# Substitutions in an antibody Fv against Trypanozoon protein yippee-like

Target, protein yippee-like from Trypanozoon: MVQRIRVLHCGVDSYGCGHCGAYFCDKSDVISRNFNGKFGKAYLVSRCFNFYFGPAEEKELMTGKHIVRDAFCSNCDSYFGWTYDFAYEDKERYKVSRFVVERQLLQAIAAGPAAGS

Starting Fv, with heavy (HC) and light (LC) chains each numbered sequentially: VH: DVQLQESGPSLVKPSQTLSLTCSVTGDSITSRSWSWIRKFPGNRLEYMGYVNSRGEASYNPSLKSRISITRDTSKNQYYLDLNSVTTEDTATYYCANGRLDYWGQGTLVTVSA VL: DIVLTQSPATLSVTPGNSVSLSCRASQSVSILLHWYQQKSHESPRLLIKYASVLESGIPSRFSGSGSGTDFTLSINSVETEDFGMYFCQQNHNNRYTFGGGTKLEIK

Co-folded model of the target and the binder:
Amino acid sequence: MVQRIRVLHCGVDSYGCGHCGAYFCDKSDVISRNFNGKFGKAYLVSRCFNFYFGPAEEKELMTGKHIVRDAFCSNCDSYFGWTYDFAYEDKERYKVSRFVVERQLLQAIAAGPAAGS
Amino acid sequence: DVQLQESGPSLVKPSQTLSLTCSVTGDSITSRSWSWIRKFPGNRLEYMGYVNSRGEASYNPSLKSRISITRDTSKNQYYLDLNSVTTEDTATYYCANGRLDYWGQGTLVTVSA
Amino acid sequence: DIVLTQSPATLSVTPGNSVSLSCRASQSVSILLHWYQQKSHESPRLLIKYASVLESGIPSRFSGSGSGTDFTLSINSVETEDFGMYFCQQNHNNRYTFGGGTKLEIK
């Protein structure tokens, strides 16, 4: 039995976990579609829900050294992207606390009809 | 370093409930999802279901009326209960994490009169 | 349910030769297709995740390709330790299924 209510989407187009369909973010949360992940196209998004982080890792990215954490679906544990904990280059700081989501690991969830319940 | 170990009876009679325990070490079961998978004679694998970090279960629809996956967070264990078994439930049962990259050794359960 | 059809069912190979194993899905699973090896009396071992990403600790002679419905596991220069069963597995849209397996055996 669920003891706490998970974050649910309502009435808007969104992205969710490609494996289980758990809600991650609204399509309007996408800041940039000009990112690349391990699996091709990736999006920078301002916020995500229904996730947890893996361990912090220092990585040398094309844009310089960063501290990142993988992000996993809280429902099914599937990897779907990462977050930036820290950017060593000042010009990359706009990414900190934001998420990169791997487009191929998501499914689009169409807005449902508005419902009374 | 995550380790999983199945335990339970190796022989169950038809119509009874098959009950197995998975003991987890090296991780907290409240931090992850945990799965049950079985392998039939003839090498067919079937995903049975999982319990997530909030304690919510999801089941293979073919088993939904007979299956229950639960956990005891104080013992760091999770459980499989499969009701009303028949000889067709004879299989090797595995526990695994939600990503299916850590598996237990498996336990053979035979259902026979 | 999404059916995964693996072919061939059995593949006999002399060590040192290369092989390819096929997995076809009845509908698209994007890249959410994974490959497992299972040797006799062992648990399944994850080899390839997300169609093409080699799992840590797996030899580089293993590789995967494909997306959508058509996937391939390749083993370059098969070694004697590689003989056993190979399964594909998908978990698209909360529907977890396995292929029927390919047995890789010594010729």

All structures and effects on binding were computed rather than measured in an experiment.

## Trial 1: LC Y96->W

When LC Y96->W was introduced, predicted affinity rose. The tyrosine had grazed target C76, whereas the tryptophan grazed target H19, and HC Y50 gained packing against target N75. The larger ring may have improved the fit, although these small changes did not clearly explain the gain. The variant became the parent sequence.

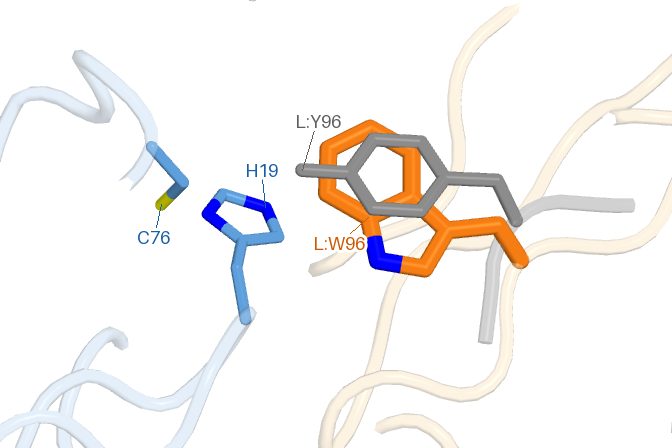
LC Y96->W, with the old side chain in gray, the new one in orange, and target H19 and C76 in blue. These views use one predicted model apiece and draw its polar contacts as dashes; only those that persist from model to model count as bonds in the text.

## Trial 2: HC R99->S/LC N94->Q

Following HC R99->S/LC N94->Q, predicted binding was greatly reduced, and the complex could not be modelled reliably. HC R99 had packed against target F72 and D77 and hydrogen-bonded to target Y52 and the D77 backbone. LC N94 had contacted target C20 and the H19 backbone. Serine probably lacked the arginine's reach, but neither substitution was tested alone.

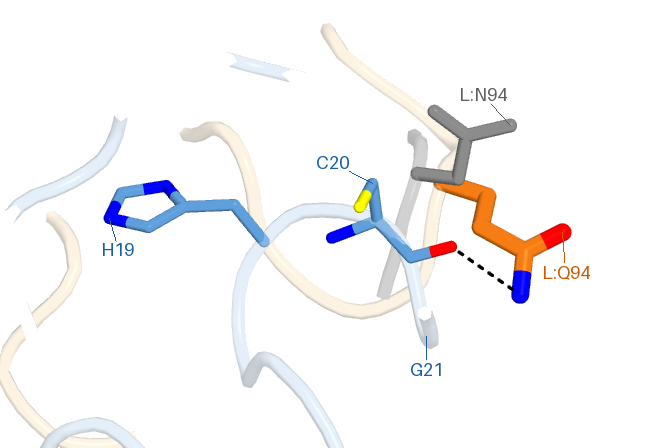
LC N94->Q beside target H19, C20 and G21.

## Trial 3: HC S58->Y/HC G98->N

For predicted binding, HC S58->Y/HC G98->N was beneficial. Both original residues had made little or no contact. HC Y58 now packed against and hydrogen-bonded to target N75, while HC N98 bonded to the target C76 backbone. Nearby, HC Y50 gained packing against C76, and HC S33 exchanged a bond to target D77 for one to the N75 backbone. Either longer side chain could have helped by reaching a polar partner, and both were carried forward.

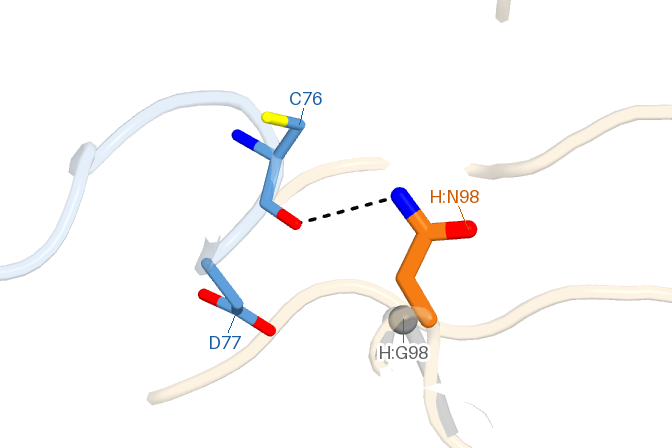
HC G98->N beside target C76 and D77.

## Trial 4: HC R32->G/LC N93->R

Relative to the parent sequence, HC R32->G/LC N93->R sharply lowered predicted affinity. Glycine gave up the packing of HC R32 against target Y52 and D77. LC R93 still bonded through its backbone, but packed against target Q107 instead of hydrogen-bonding to it. Either loss could have contributed, and the pair was discarded.

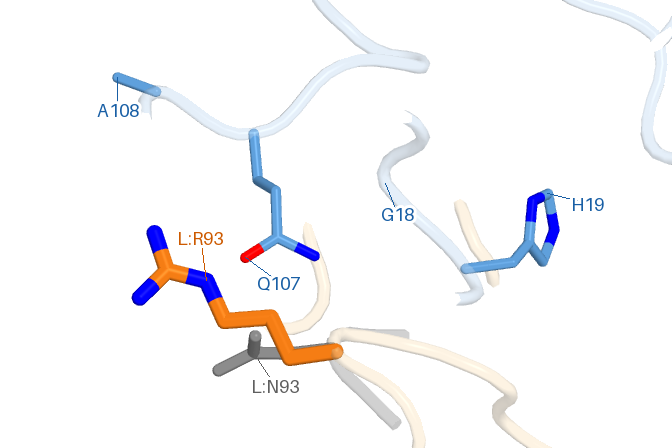
LC N93->R beside target G18, H19, Q107 and A108.

## Trial 5: HC R54->V

When HC R54->V was introduced, predicted affinity held about level. The arginine had rested against target R6, bringing like charges together, whereas valine made no persistent contact. Relief of repulsion may have offset the lost packing. The parent sequence was kept.

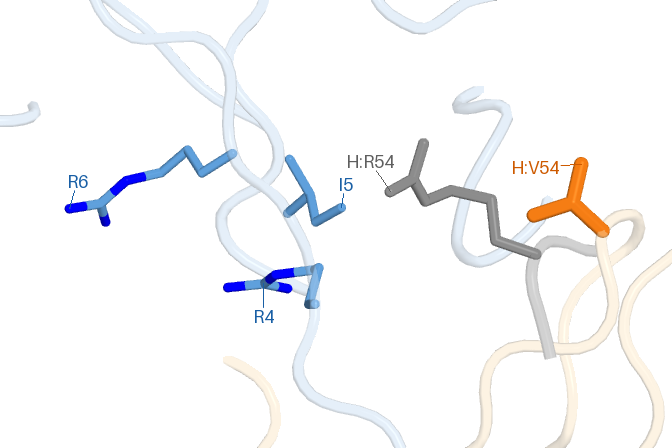
HC R54->V beside target R4, I5 and R6.

## Trial 6: HC E56->W/LC S30->W

Following HC E56->W/LC S30->W, predicted binding was much weaker, with no dependable binding geometry. HC E56 had formed a salt bridge with target R6, and LC S30 a hydrogen bond to the target Q104 backbone. A bulky indole may have disrupted either polar site.

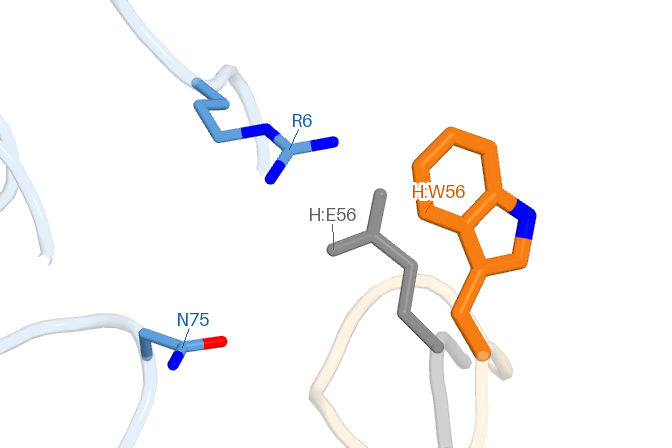
HC E56->W overlaid on the parent sequence's pose, with target R6 and N75.

## Trial 7: HC S33->P

For predicted binding, HC S33->P was very harmful. Serine had hydrogen-bonded to the target N75 backbone and, through its own backbone, to target D77. Proline only packed against target C76 and D77. Having neither a hydroxyl nor a backbone NH, it probably removed important bonding, for which a new salt bridge from HC R99 to D77 did not compensate.

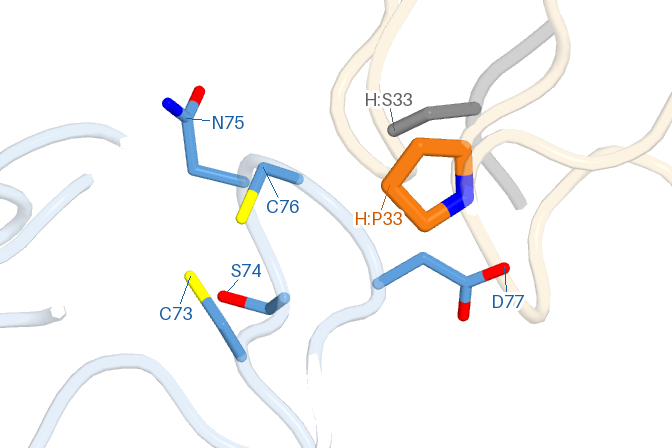
HC S33->P beside target C73, S74, N75, C76 and D77.

## Trial 8: HC N52->R/LC V53->F

With the parent sequence as the baseline, HC N52->R/LC V53->F greatly lowered predicted affinity and left the Fv's placement uncertain. HC N52 had packed against and hydrogen-bonded to target N75, and LC V53 had rested on target F39. Either larger replacement may have crowded its site.

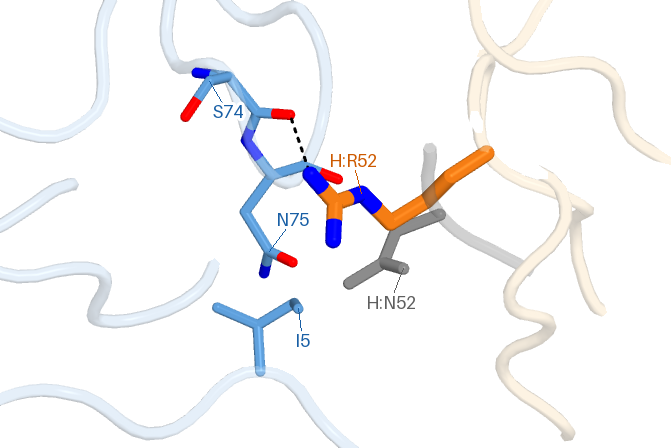
HC N52->R beside target I5, S74 and N75.

## Trial 9: LC L33->T/LC H92->Y

When LC L33->T/LC H92->Y was introduced, predicted affinity rose. LC position 33 made no lasting target contact before or after, and LC Y92 only brushed target G18 and H19, as histidine had. Elsewhere, HC Y58 gained a hydrogen bond to target R6. The substituted residues' own contacts did not explain the improvement. Both entered the parent sequence.

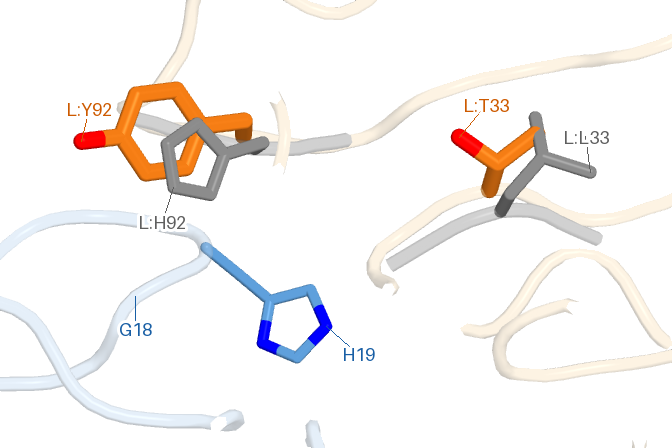
LC L33->T/LC H92->Y with target G18 and H19.

## Trial 10: LC I31->Q/LC L32->T

Following LC I31->Q/LC L32->T, predicted binding was severely reduced, and no reliable complex emerged. LC I31 had packed against target F39, Q104 and L105, and LC L32 against target G18, H19 and L105. Polar replacements probably suited this largely hydrophobic patch poorly, although their separate effects were unknown.

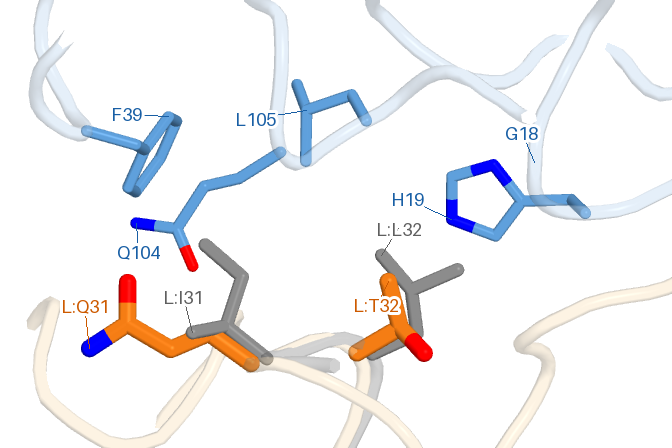
LC I31->Q/LC L32->T overlaid on the parent sequence's pose, with target G18, H19, F39, Q104 and L105.

## Trial 11: LC S30->D

For predicted binding, LC S30->D was highly damaging, leaving the binding geometry unresolved. Serine had hydrogen-bonded to the target Q104 backbone. Aspartate's charged side chain cannot donate such a bond and may have been repelled by the carbonyl. A need for a small donor would also fit the earlier loss with the pair containing LC S30->W.

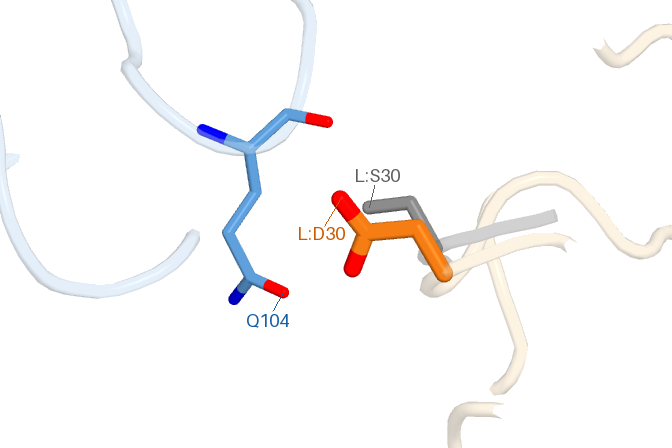
LC S30->D overlaid on the parent sequence's pose, with target Q104.

## Trial 12: HC N52->R

Compared with the parent sequence, HC N52->R alone sharply lowered predicted affinity. Arginine preserved the contacts with target N75 and added a bond to the target S74 backbone, but HC Y58 lost its contacts with target R6 and N75. The longer side chain apparently displaced a useful neighbour. This substitution might also have sufficed for the loss in trial 8, so the effect of LC V53->F remained unknown.

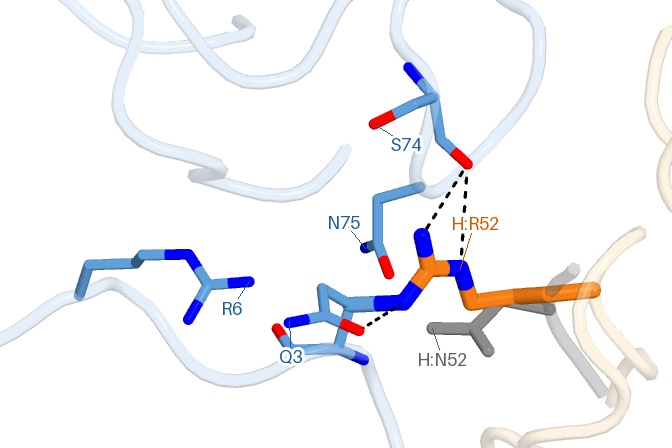
HC N52->R beside target Q3, R6, S74 and N75.

## Trial 13: LC L32->F/LC N91->S

When LC L32->F/LC N91->S was introduced, predicted affinity fell. Phenylalanine retained leucine's packing partners, while LC S91 kept a hydrogen bond to target H19 but no longer packed against it. LC Y50 gained a bond to H19, but LC S30 lost its bond to target Q104, and LC W96 its packing against target C76. Either size change may have unsettled the surrounding loops.

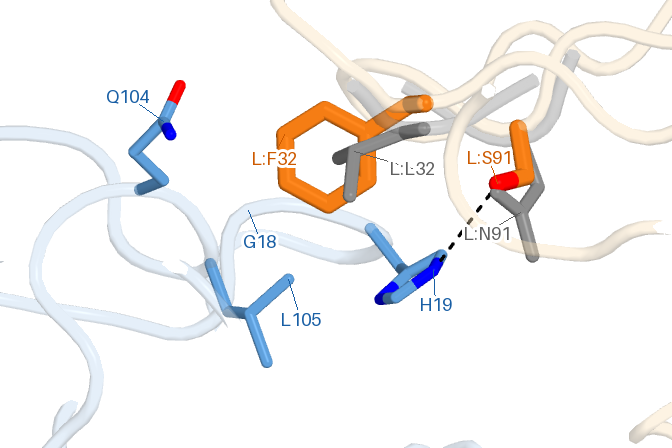
LC L32->F/LC N91->S beside target G18, H19, Q104 and L105.

## Trial 14: LC Y50->Q/LC Y92->D

Following LC Y50->Q/LC Y92->D, predicted binding was greatly reduced, and the Fv could not be placed with confidence. LC Y50 had packed against target H19, F39 and L105, whereas LC Y92 had made only glancing contact. Losing the Y50 ring was a plausible cause, but an effect of the new aspartate could not be excluded.

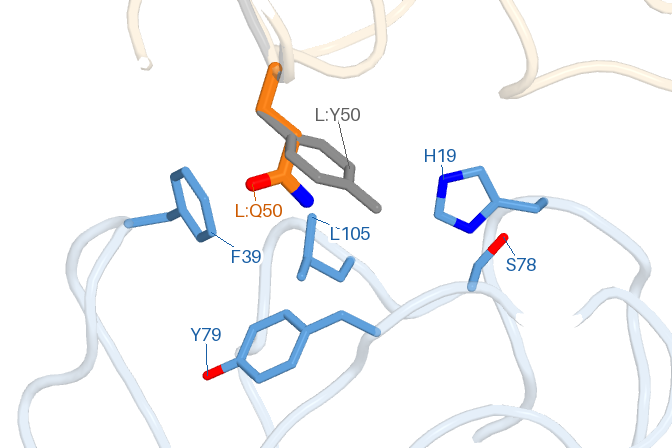
LC Y50->Q overlaid on the parent sequence's pose, with target H19, F39, S78, Y79 and L105.

## Trial 15: HC R32->G/LC N91->S

For predicted binding, HC R32->G/LC N91->S was very harmful. Glycine again lost the packing against target Y52 and D77, and LC W96 lost that against target C76. LC S91 this time kept both bonding and packing with target H19. The large losses with both pairs containing HC R32->G suggested that this arginine mattered, although it was never changed alone.

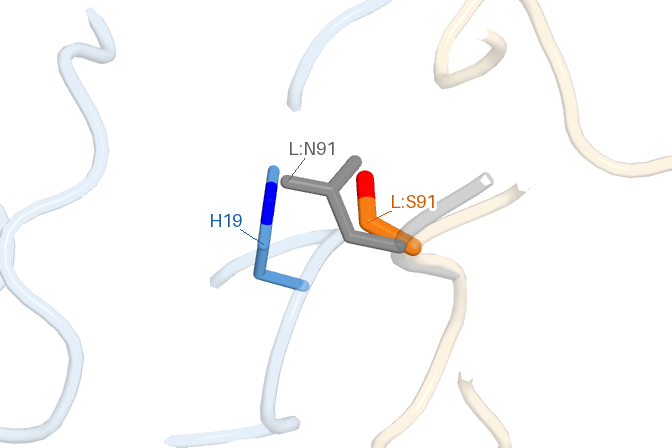
LC N91->S beside target H19.

## Final design and predicted preferences

The best design came from trial 9 and carried HC S58->Y/HC G98->N/LC L33->T/LC H92->Y/LC Y96->W. Its complex was modelled with confidence, and its predicted binding was far better than that of the starting Fv.

Final sequence: VH: DVQLQESGPSLVKPSQTLSLTCSVTGDSITSRSWSWIRKFPGNRLEYMGYVNSRGEAYYNPSLKSRISITRDTSKNQYYLDLNSVTTEDTATYYCANNRLDYWGQGTLVTVSA VL: DIVLTQSPATLSVTPGNSVSLSCRASQSVSILTHWYQQKSHESPRLLIKYASVLESGIPSRFSGSGSGTDFTLSINSVETEDFGMYFCQQNYNNRWTFGGGTKLEIK

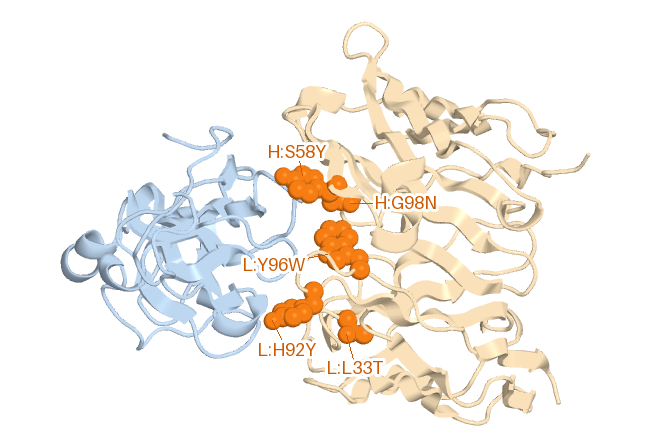
The final complex, with the target in pale blue, the Fv in pale orange and the substituted side chains as orange spheres.

The predictions favored hydrogen-bonding side chains along target S74 to D77: compact ones at HC S33, S53, N52 and N98, and tyrosines at HC 50 and 58. Long arginines at HC 32 and 99 covered target Y52 and D77, whereas the arginine at HC 54 was replaceable.

Around target H19, F39 and L105, they favored aliphatic or aromatic packing from LC I31, L32, Y50 and V53, with tryptophan preferred to tyrosine at LC 96. Small polar residues bordered this patch, LC S30 bonding to the target Q104 backbone and LC N91, N93 and N94 to target H19.

The predictions argued most directly against proline at HC 33, arginine at HC 52 and aspartate at LC 30. Paired substitutions also cautioned against shortening HC R32 or R99 and against making the LC hydrophobic patch polar.